Mutating a nanobody against a DUF1476 domain-containing protein

Target, a DUF1476 domain-containing protein from Phycisphaerae: MSESGFERREEGFEAKFHAEGDQKFRLEMRRDKLFAQWVSGQLELSGEDAEAYAKTVIRADLQEPGDQDVIAKVQADLAAKGIEISAAELQEELDLCAEDAAAENG

Starting binder, a 116-residue nanobody: QVQLQESGGGLVQAGGSLRLSCVASGRLDPDSLMVWFRQAPGKERKFVAAIDNVVTSYAESVKGRFTISRDNAKNTVHLQMNSLKPEDTAVYYCHSLDLPNNRDYWGKGTQVTVSS

The two are predicted to dock like this:
């Protein structure tokens, strides 16, 4: 027995401004995680090394608004391993990660 | 599954110090990213400091004045705030980011008020 059509989330209990800010932050962190996972694949990192790398991407994003610092950091990391991917291509992948993060519930 | 509770806020004169604590209930990965944010009235939430295992990061506005630390045995993160300025007045929030499980948690916040 389900109450699917009548089920209500308790969105009304959250303060509007806090819920919107928390959601924006959460989506941005999820985007950064997905992007870092993709980059880790290029760098042939796995396990704990890939997790540590993802934290470096997130830290870069925490410092300043905008995507340019994250793109520049990742590009430099890839270049250090001899992998050339343009800023435009990296931006495209980051945008795809943002779409994937937004598609997740919760 | 994880609840965060901040404490240690209060009213302090400019130039003074406060020490905030964030205690987690439930399991925290020792390598989770713990972050302090602050939010002044009418402003957006801003990053203050972050720590995972031993690596720390700070917002430029607090470097040299604030120190984040972590005591995994007590499941606690601290923020030592020295040389406080009225501009530091805000609600301070603790945040835990569990990347492997795609989960994050916020505390309720603790008020810090710095009088001039």

The site is helical and spans target residues 22 to 63. It combines the basic side chains of Arg26, Arg30, Lys33, Lys55 and Arg59 with the nonpolar Phe25, Met29, Ile58 and Leu62. The nanobody meets it with its three loops, CDR1 to CDR3, and part of its framework.

All structures and binding outcomes here come from computation rather than experiment. Residues are numbered sequentially along each chain, not by an antibody scheme. Each candidate is made from and compared with the baseline, the best design so far.

Candidate 1. The binder bearing Leu97Tyr and Asn102Asp, both in CDR3, is predicted to outperform the starting design. Leu97 rests on target Met29, whereas the larger tyrosine also reaches Ile58. Asn102 hydrogen-bonds to target Glu104; aspartate instead forms a salt bridge with target Arg30, although Glu104 remains nearby. Broader packing and the new charge pair plausibly outweigh that repulsion and the loss of CDR2 hydrogen bonds to target Arg59. Both mutations enter the baseline.

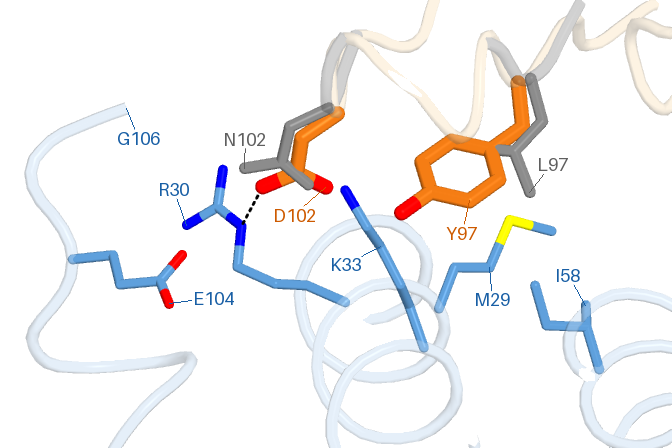
Leu97Tyr and Asn102Asp, with old side chains in gray, new ones in orange, and target residues including Met29, Arg30, Ile58 and Glu104 in blue. Only one of the repeated predictions is pictured each time, with dashes for its possible hydrogen bonds; some don't hold up in repeat predictions, and the text doesn't count them.

Candidate 2. As a variant of the baseline, Asp52Gly with Asp102Lys is predicted to be a much weaker binder. In the baseline, Asp52 in CDR2 pairs with target Arg59, and Asp102 with target Arg30. Glycine removes one negative charge and lysine reverses the other, which probably suits this basic surface poorly. The variant cannot be placed reliably, so its contacts are unknown.

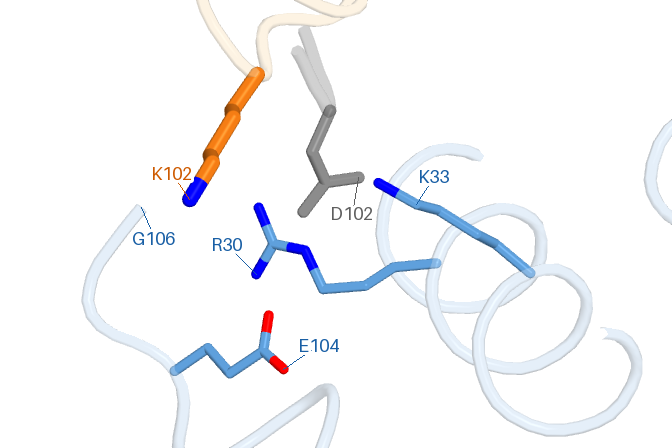
Asp102Lys laid onto the baseline pose, with target Arg30, Lys33 and Glu104.

Candidate 3. The Tyr58Asn, Asp102Arg variant loses much of its predicted affinity. Tyr58 in CDR2 only grazes target Gln63, and asparagine makes no lasting contact. Arg102 forms a salt bridge with target Glu104, but gives up the one to Arg30 and lies close to the positive Lys33. That exchange is the likelier cause of the decline.

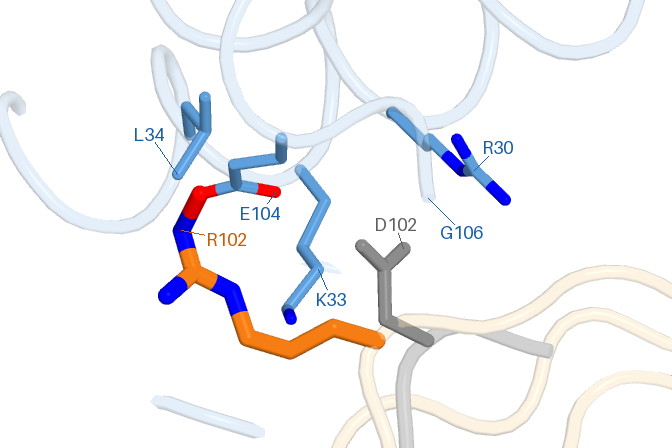
Asp102Arg, with target Arg30, Lys33 and Glu104.

Candidate 4. With Pro100Lys and Asp102Gly, the modelled interaction is undermined. Pro100 in CDR3 brushes target Lys33 and Glu51, and lysine settles against Glu51. Glycine has no side chain with which to hold target Arg30. The added contact apparently cannot repay the lost salt bridge, and removing proline may also loosen the loop.

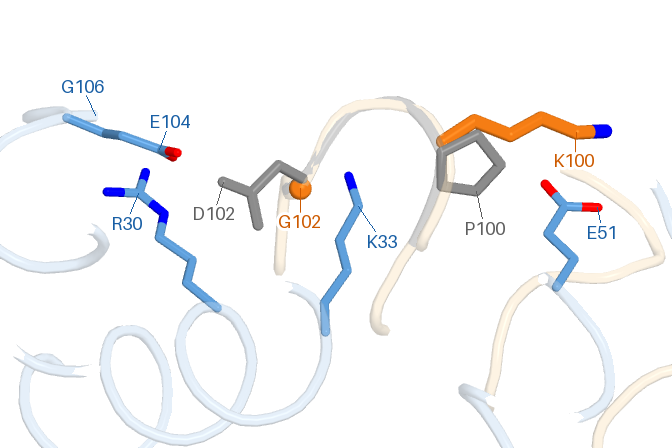
Pro100Lys and Asp102Gly, with target Arg30, Lys33 and Glu51.

Candidate 5. In predicted binding, the Leu33Ile, Leu99Glu variant is severely impaired. Leu33 in CDR1 lies against target Ile58, which isoleucine scarcely reaches. Leu99 in CDR3 covers target Ala54, Lys55 and Ile58; glutamate keeps its backbone hydrogen bond to Lys33 but abandons that patch. The binder shifts, and its Val35 and Phe37 leave target Leu62. Both mutations appear to erode the nonpolar packing around Ile58.

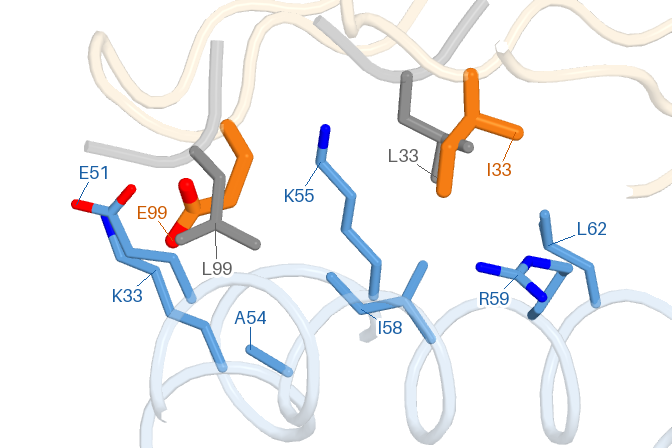
Leu33Ile and Leu99Glu, with target Lys33, Ala54, Lys55, Ile58 and Leu62.

Candidate 6. The binder bearing Asp31Glu and Asp52Tyr is predicted to fall far below the baseline. Asp31 in CDR1 has a backbone hydrogen bond to target Lys55, which the longer glutamate loses. Tyr52 spreads over target Lys55, Ile58, Arg59 and Leu62 but cannot form a salt bridge with Arg59. The binder moves, and its Leu33, Val35 and Phe37 lose their hold on Ile58 and Leu62. The bulky ring may be displacing useful neighbors.

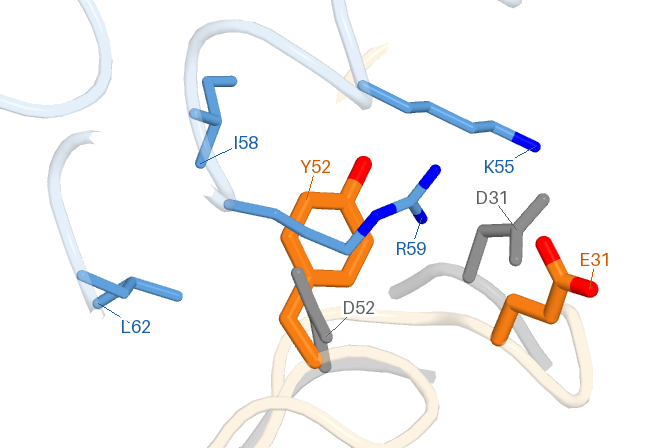
Asp31Glu and Asp52Tyr, with the baseline binder laid onto the new pose beside target Lys55, Ile58, Arg59 and Leu62.

Candidate 7. As a variant of the baseline, Pro30Ser with Val55Gly is predicted to be a stronger binder. Neither proline nor serine at CDR1 position 30 steadily touches the target. Val55 in CDR2 leans on target Arg59, and glycine nearly gives up that contact. However, binder Ala50 and Leu33 now meet Arg59, and Leu33 also reaches target Met29. Greater loop freedom may let these neighbors settle closer, though neither mutation can be credited alone. Both are carried forward.

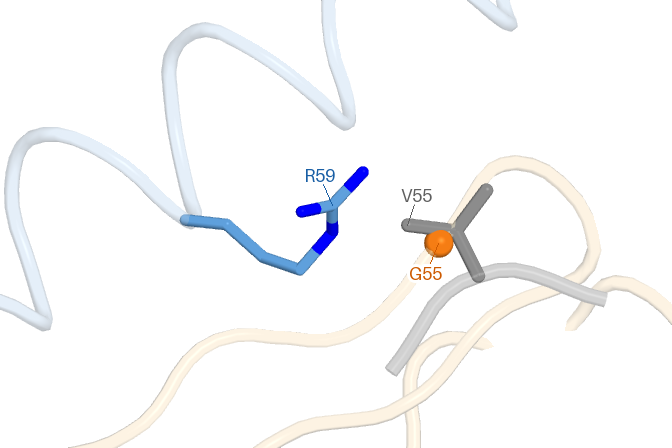
Val55Gly, with target Arg59.

Candidate 8. The Asp31Tyr, Gly55Asp variant loses predicted affinity. In the new baseline, Asp31 has a salt bridge to target Lys55 as well as its backbone hydrogen bond, and tyrosine retains only the latter. Asp55 gains a salt bridge with target Arg59, but binder Asn53 and Val54 lose their contacts with target Lys55 and Ala52. The new charge pair seems insufficient to cover these losses.

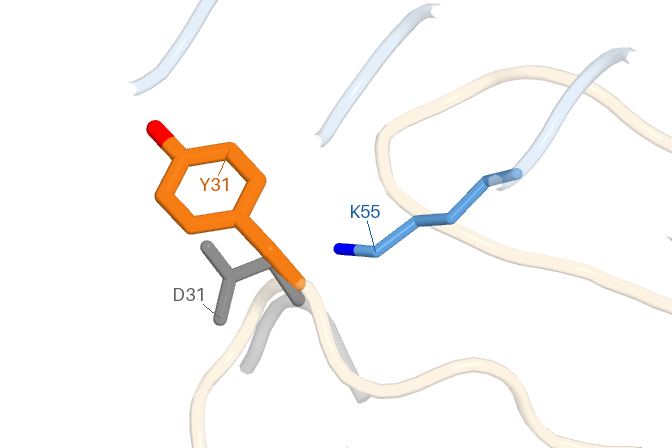
Asp31Tyr, with target Lys55.

Candidate 9. With Tyr97Pro and Asp102Glu, the modelled interaction is badly undermined. In the baseline, Tyr97 spans target Met29 and Ile58, while Asp102 now pairs with both Arg26 and Arg30. Glutamate preserves the charge, whereas proline removes the aromatic ring and constrains the CDR3 backbone. Proline is thus the stronger suspect, but no dependable structure emerges to confirm this.

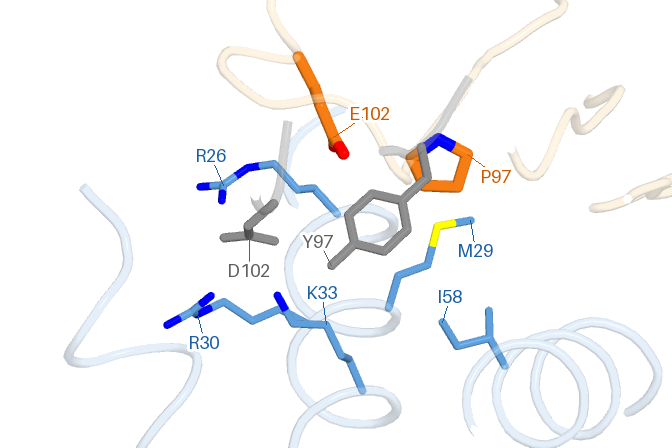
Tyr97Pro and Asp102Glu laid onto the baseline pose, with target Arg26, Met29, Arg30 and Ile58.

Candidate 10. In predicted binding, the Ser57Glu, Leu99Asp variant is greatly impaired. Ser57 in CDR2 hydrogen-bonds to target Arg59; glutamate still lies against that residue but bonds to Gln63 instead. Asp99 forms a salt bridge with target Lys33, at the expense of leucine's backbone hydrogen bond and its packing on Ala54, Lys55 and Ile58. Even beside a lysine, charge appears a poor substitute for nonpolar bulk.

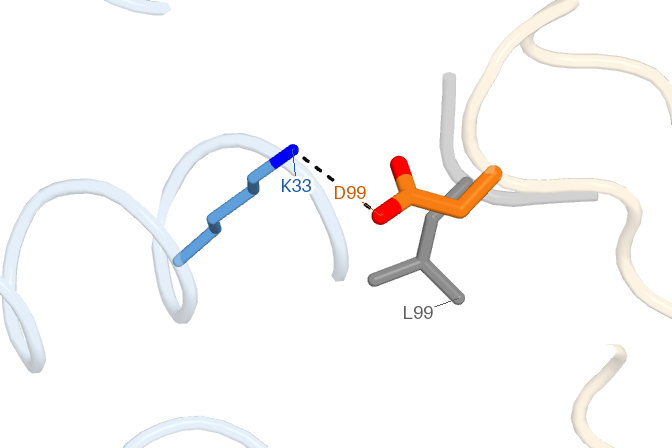
Leu99Asp, with the baseline binder laid onto the new pose beside target Lys33.

Candidate 11. The binder bearing Val54Pro and Gly55Asp is predicted to underperform the baseline. Val54 in CDR2 touches target Ala52, a contact that proline loses. Asp55 again pairs with target Arg59, but binder Asp52 leaves that arginine for target Lys55. The added aspartate seems to take over an existing role while the loop gives up packing.

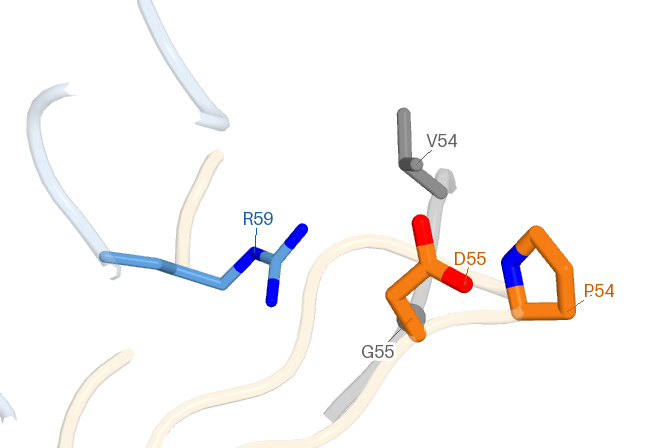
Val54Pro and Gly55Asp, with the baseline binder laid onto the new pose beside target Arg59.

Candidate 12. As a variant of the baseline, Pro100Arg with Asp104Gly is predicted to be a weaker binder. Arginine keeps proline's contact with target Glu51 and adds a salt bridge. Glycine, however, removes the contact between binder Asp104 in CDR3 and target Arg26, and binder Leu33 slips off target Met29 and Ile58. As in candidate 4, a positive charge near Glu51 does not appear to offset losses elsewhere.

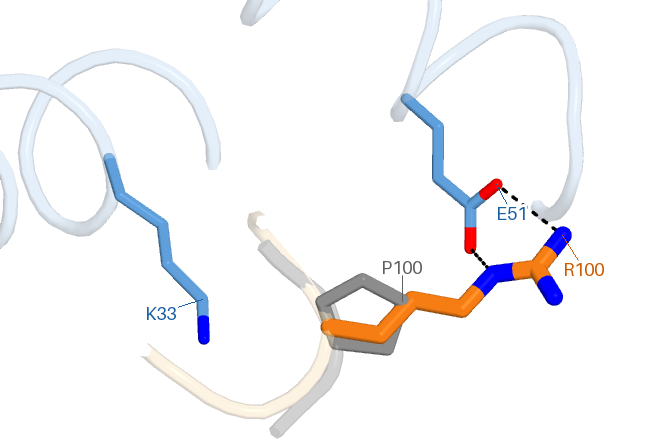
Pro100Arg, with target Lys33 and Glu51.

Candidate 13. The Asp31Gln, Val35Phe variant loses predicted affinity. Neutral glutamine keeps the backbone hydrogen bond to target Lys55 but not the salt bridge. Val35 in CDR1 contacts target Leu62, and phenylalanine extends to Met29 as well. Binder Leu33 and His95 both leave Met29, suggesting that the ring crowds a surface already covered.

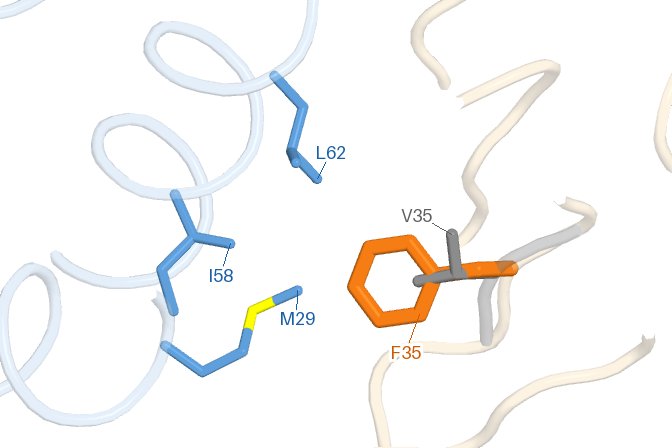
Val35Phe, with target Met29, Ile58 and Leu62.

Candidate 14. With Asp52Arg and Ser57Arg, the modelled interaction is severely undermined. Both original residues engage target Arg59, aspartate through a salt bridge and serine through a hydrogen bond. Long, positive replacements would be expected to crowd and repel that arginine. This remains an inference, since the variant's position on the target is uncertain.

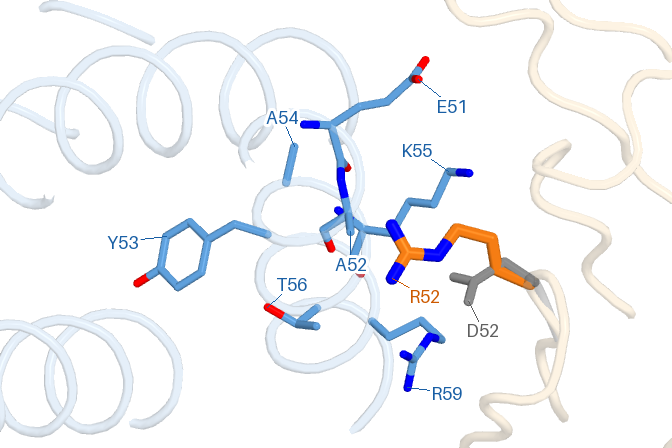
Asp52Arg laid onto the baseline pose, with target Lys55, Thr56 and Arg59.

Candidate 15. In predicted binding, the Asp52Gln, His95Leu variant is sharply impaired. Gln52 stays against target Lys55 but offers Arg59 a hydrogen bond in place of a salt bridge. His95 in CDR3 rests on target Met29, whereas leucine meets Phe25. Although the mutations cannot be separated, the result fits the other replacements of Asp52, all of which remove its negative charge.

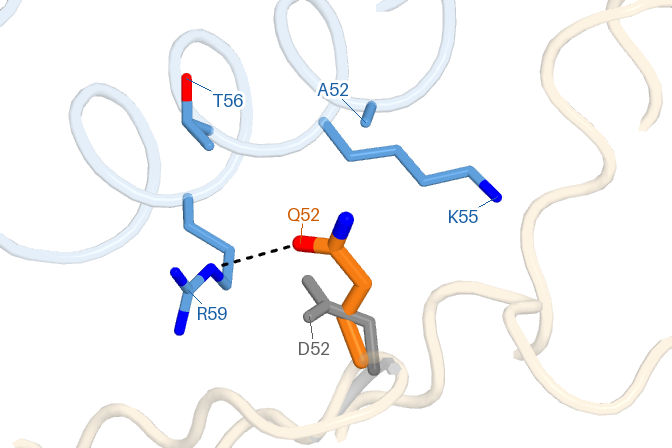
Asp52Gln, with the baseline binder laid onto the new pose beside target Lys55 and Arg59.

Candidate 16. The binder bearing Pro100Ser and Asp102Ser is predicted to underperform the baseline by a wide margin. Ser100 loses proline's contact with target Glu51. Ser102 hydrogen-bonds to target Lys33 instead of pairing with Arg26 and Arg30, and binder Leu33 and His95 withdraw from target Met29. Small, neutral side chains probably leave CDR3 poorly anchored.

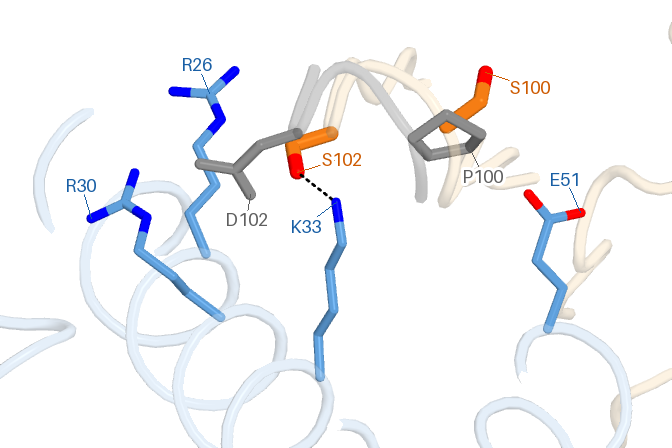
Pro100Ser and Asp102Ser, with target Arg26, Arg30, Lys33 and Glu51.

Candidate 17. As a variant of the baseline, Gly55Gln with Leu99Glu is predicted to be a far weaker binder. Glutamine lies more fully against target Arg59 than glycine does. Glu99 again holds target Lys33 but leaves Ala54, Lys55 and Ile58, and binder Leu33 loses Ile58 too. The recurrence of this result with different partner mutations points to the loss of Leu99.

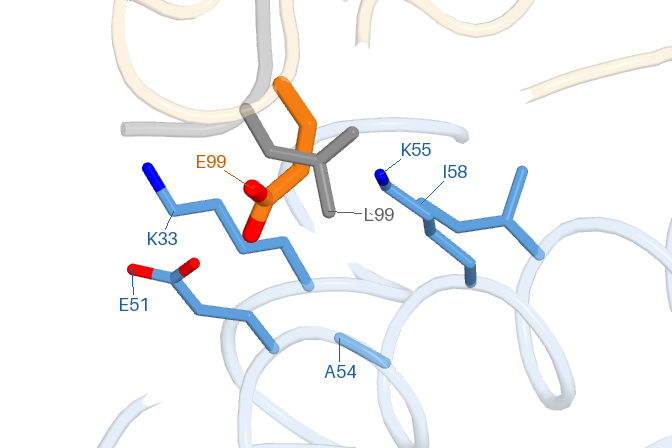
Leu99Glu, with target Lys33, Ala54, Lys55 and Ile58.

The best design overall is candidate 7, carrying Pro30Ser, Val55Gly, Leu97Tyr and Asn102Asp. It is predicted to bind far better than the starting nanobody, and its interface is modelled with confidence.

Final binder: QVQLQESGGGLVQAGGSLRLSCVASGRLDSDSLMVWFRQAPGKERKFVAAIDNVGTSYAESVKGRFTISRDNAKNTVHLQMNSLKPEDTAVYYCHSYDLPNDRDYWGKGTQVTVSS

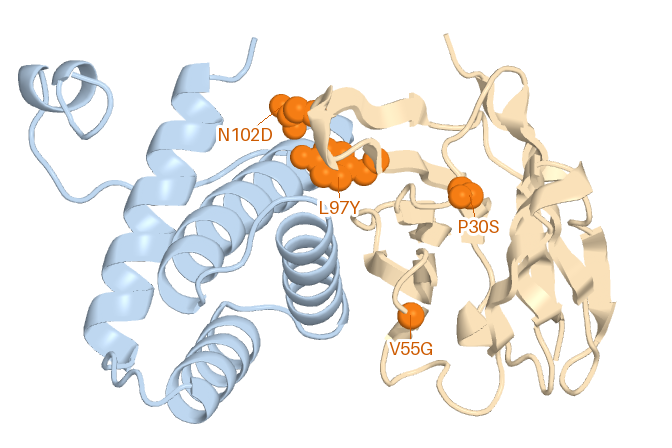
The final complex, with the target in pale blue, the binder in pale orange, and side chains that differ from the start as orange spheres.

The predictions favor a nonpolar center bordered by well-placed acidic residues, although paired mutations leave individual contributions uncertain. At the center, binder Leu33 and an aromatic Tyr97 cover target Met29 and Ile58, His95 adjoins Met29, and Leu99 covers Ala54, Lys55 and Ile58. Binder Val35 and the framework residues Phe37, Phe47 and Trp106 between them cover target Phe25 and Leu62. Around this center, the favored side chains are aspartates: binder Asp31 for target Lys55, Asp52 for Arg59, and Asp102 for Arg26 and Arg30. In the unmutated framework, Glu44 and Arg45 pair with target Lys24 and Asp22.

The predictions also favor glycine at binder position 55 and keeping Ser57, Pro100 and Asp104. They argue against neutralizing or reversing the aspartates, placing an acid at 99 or proline at 54 or 97, and adding bulk at 35 or 52. For this target, they disfavor buying a new salt bridge at the cost of existing packing.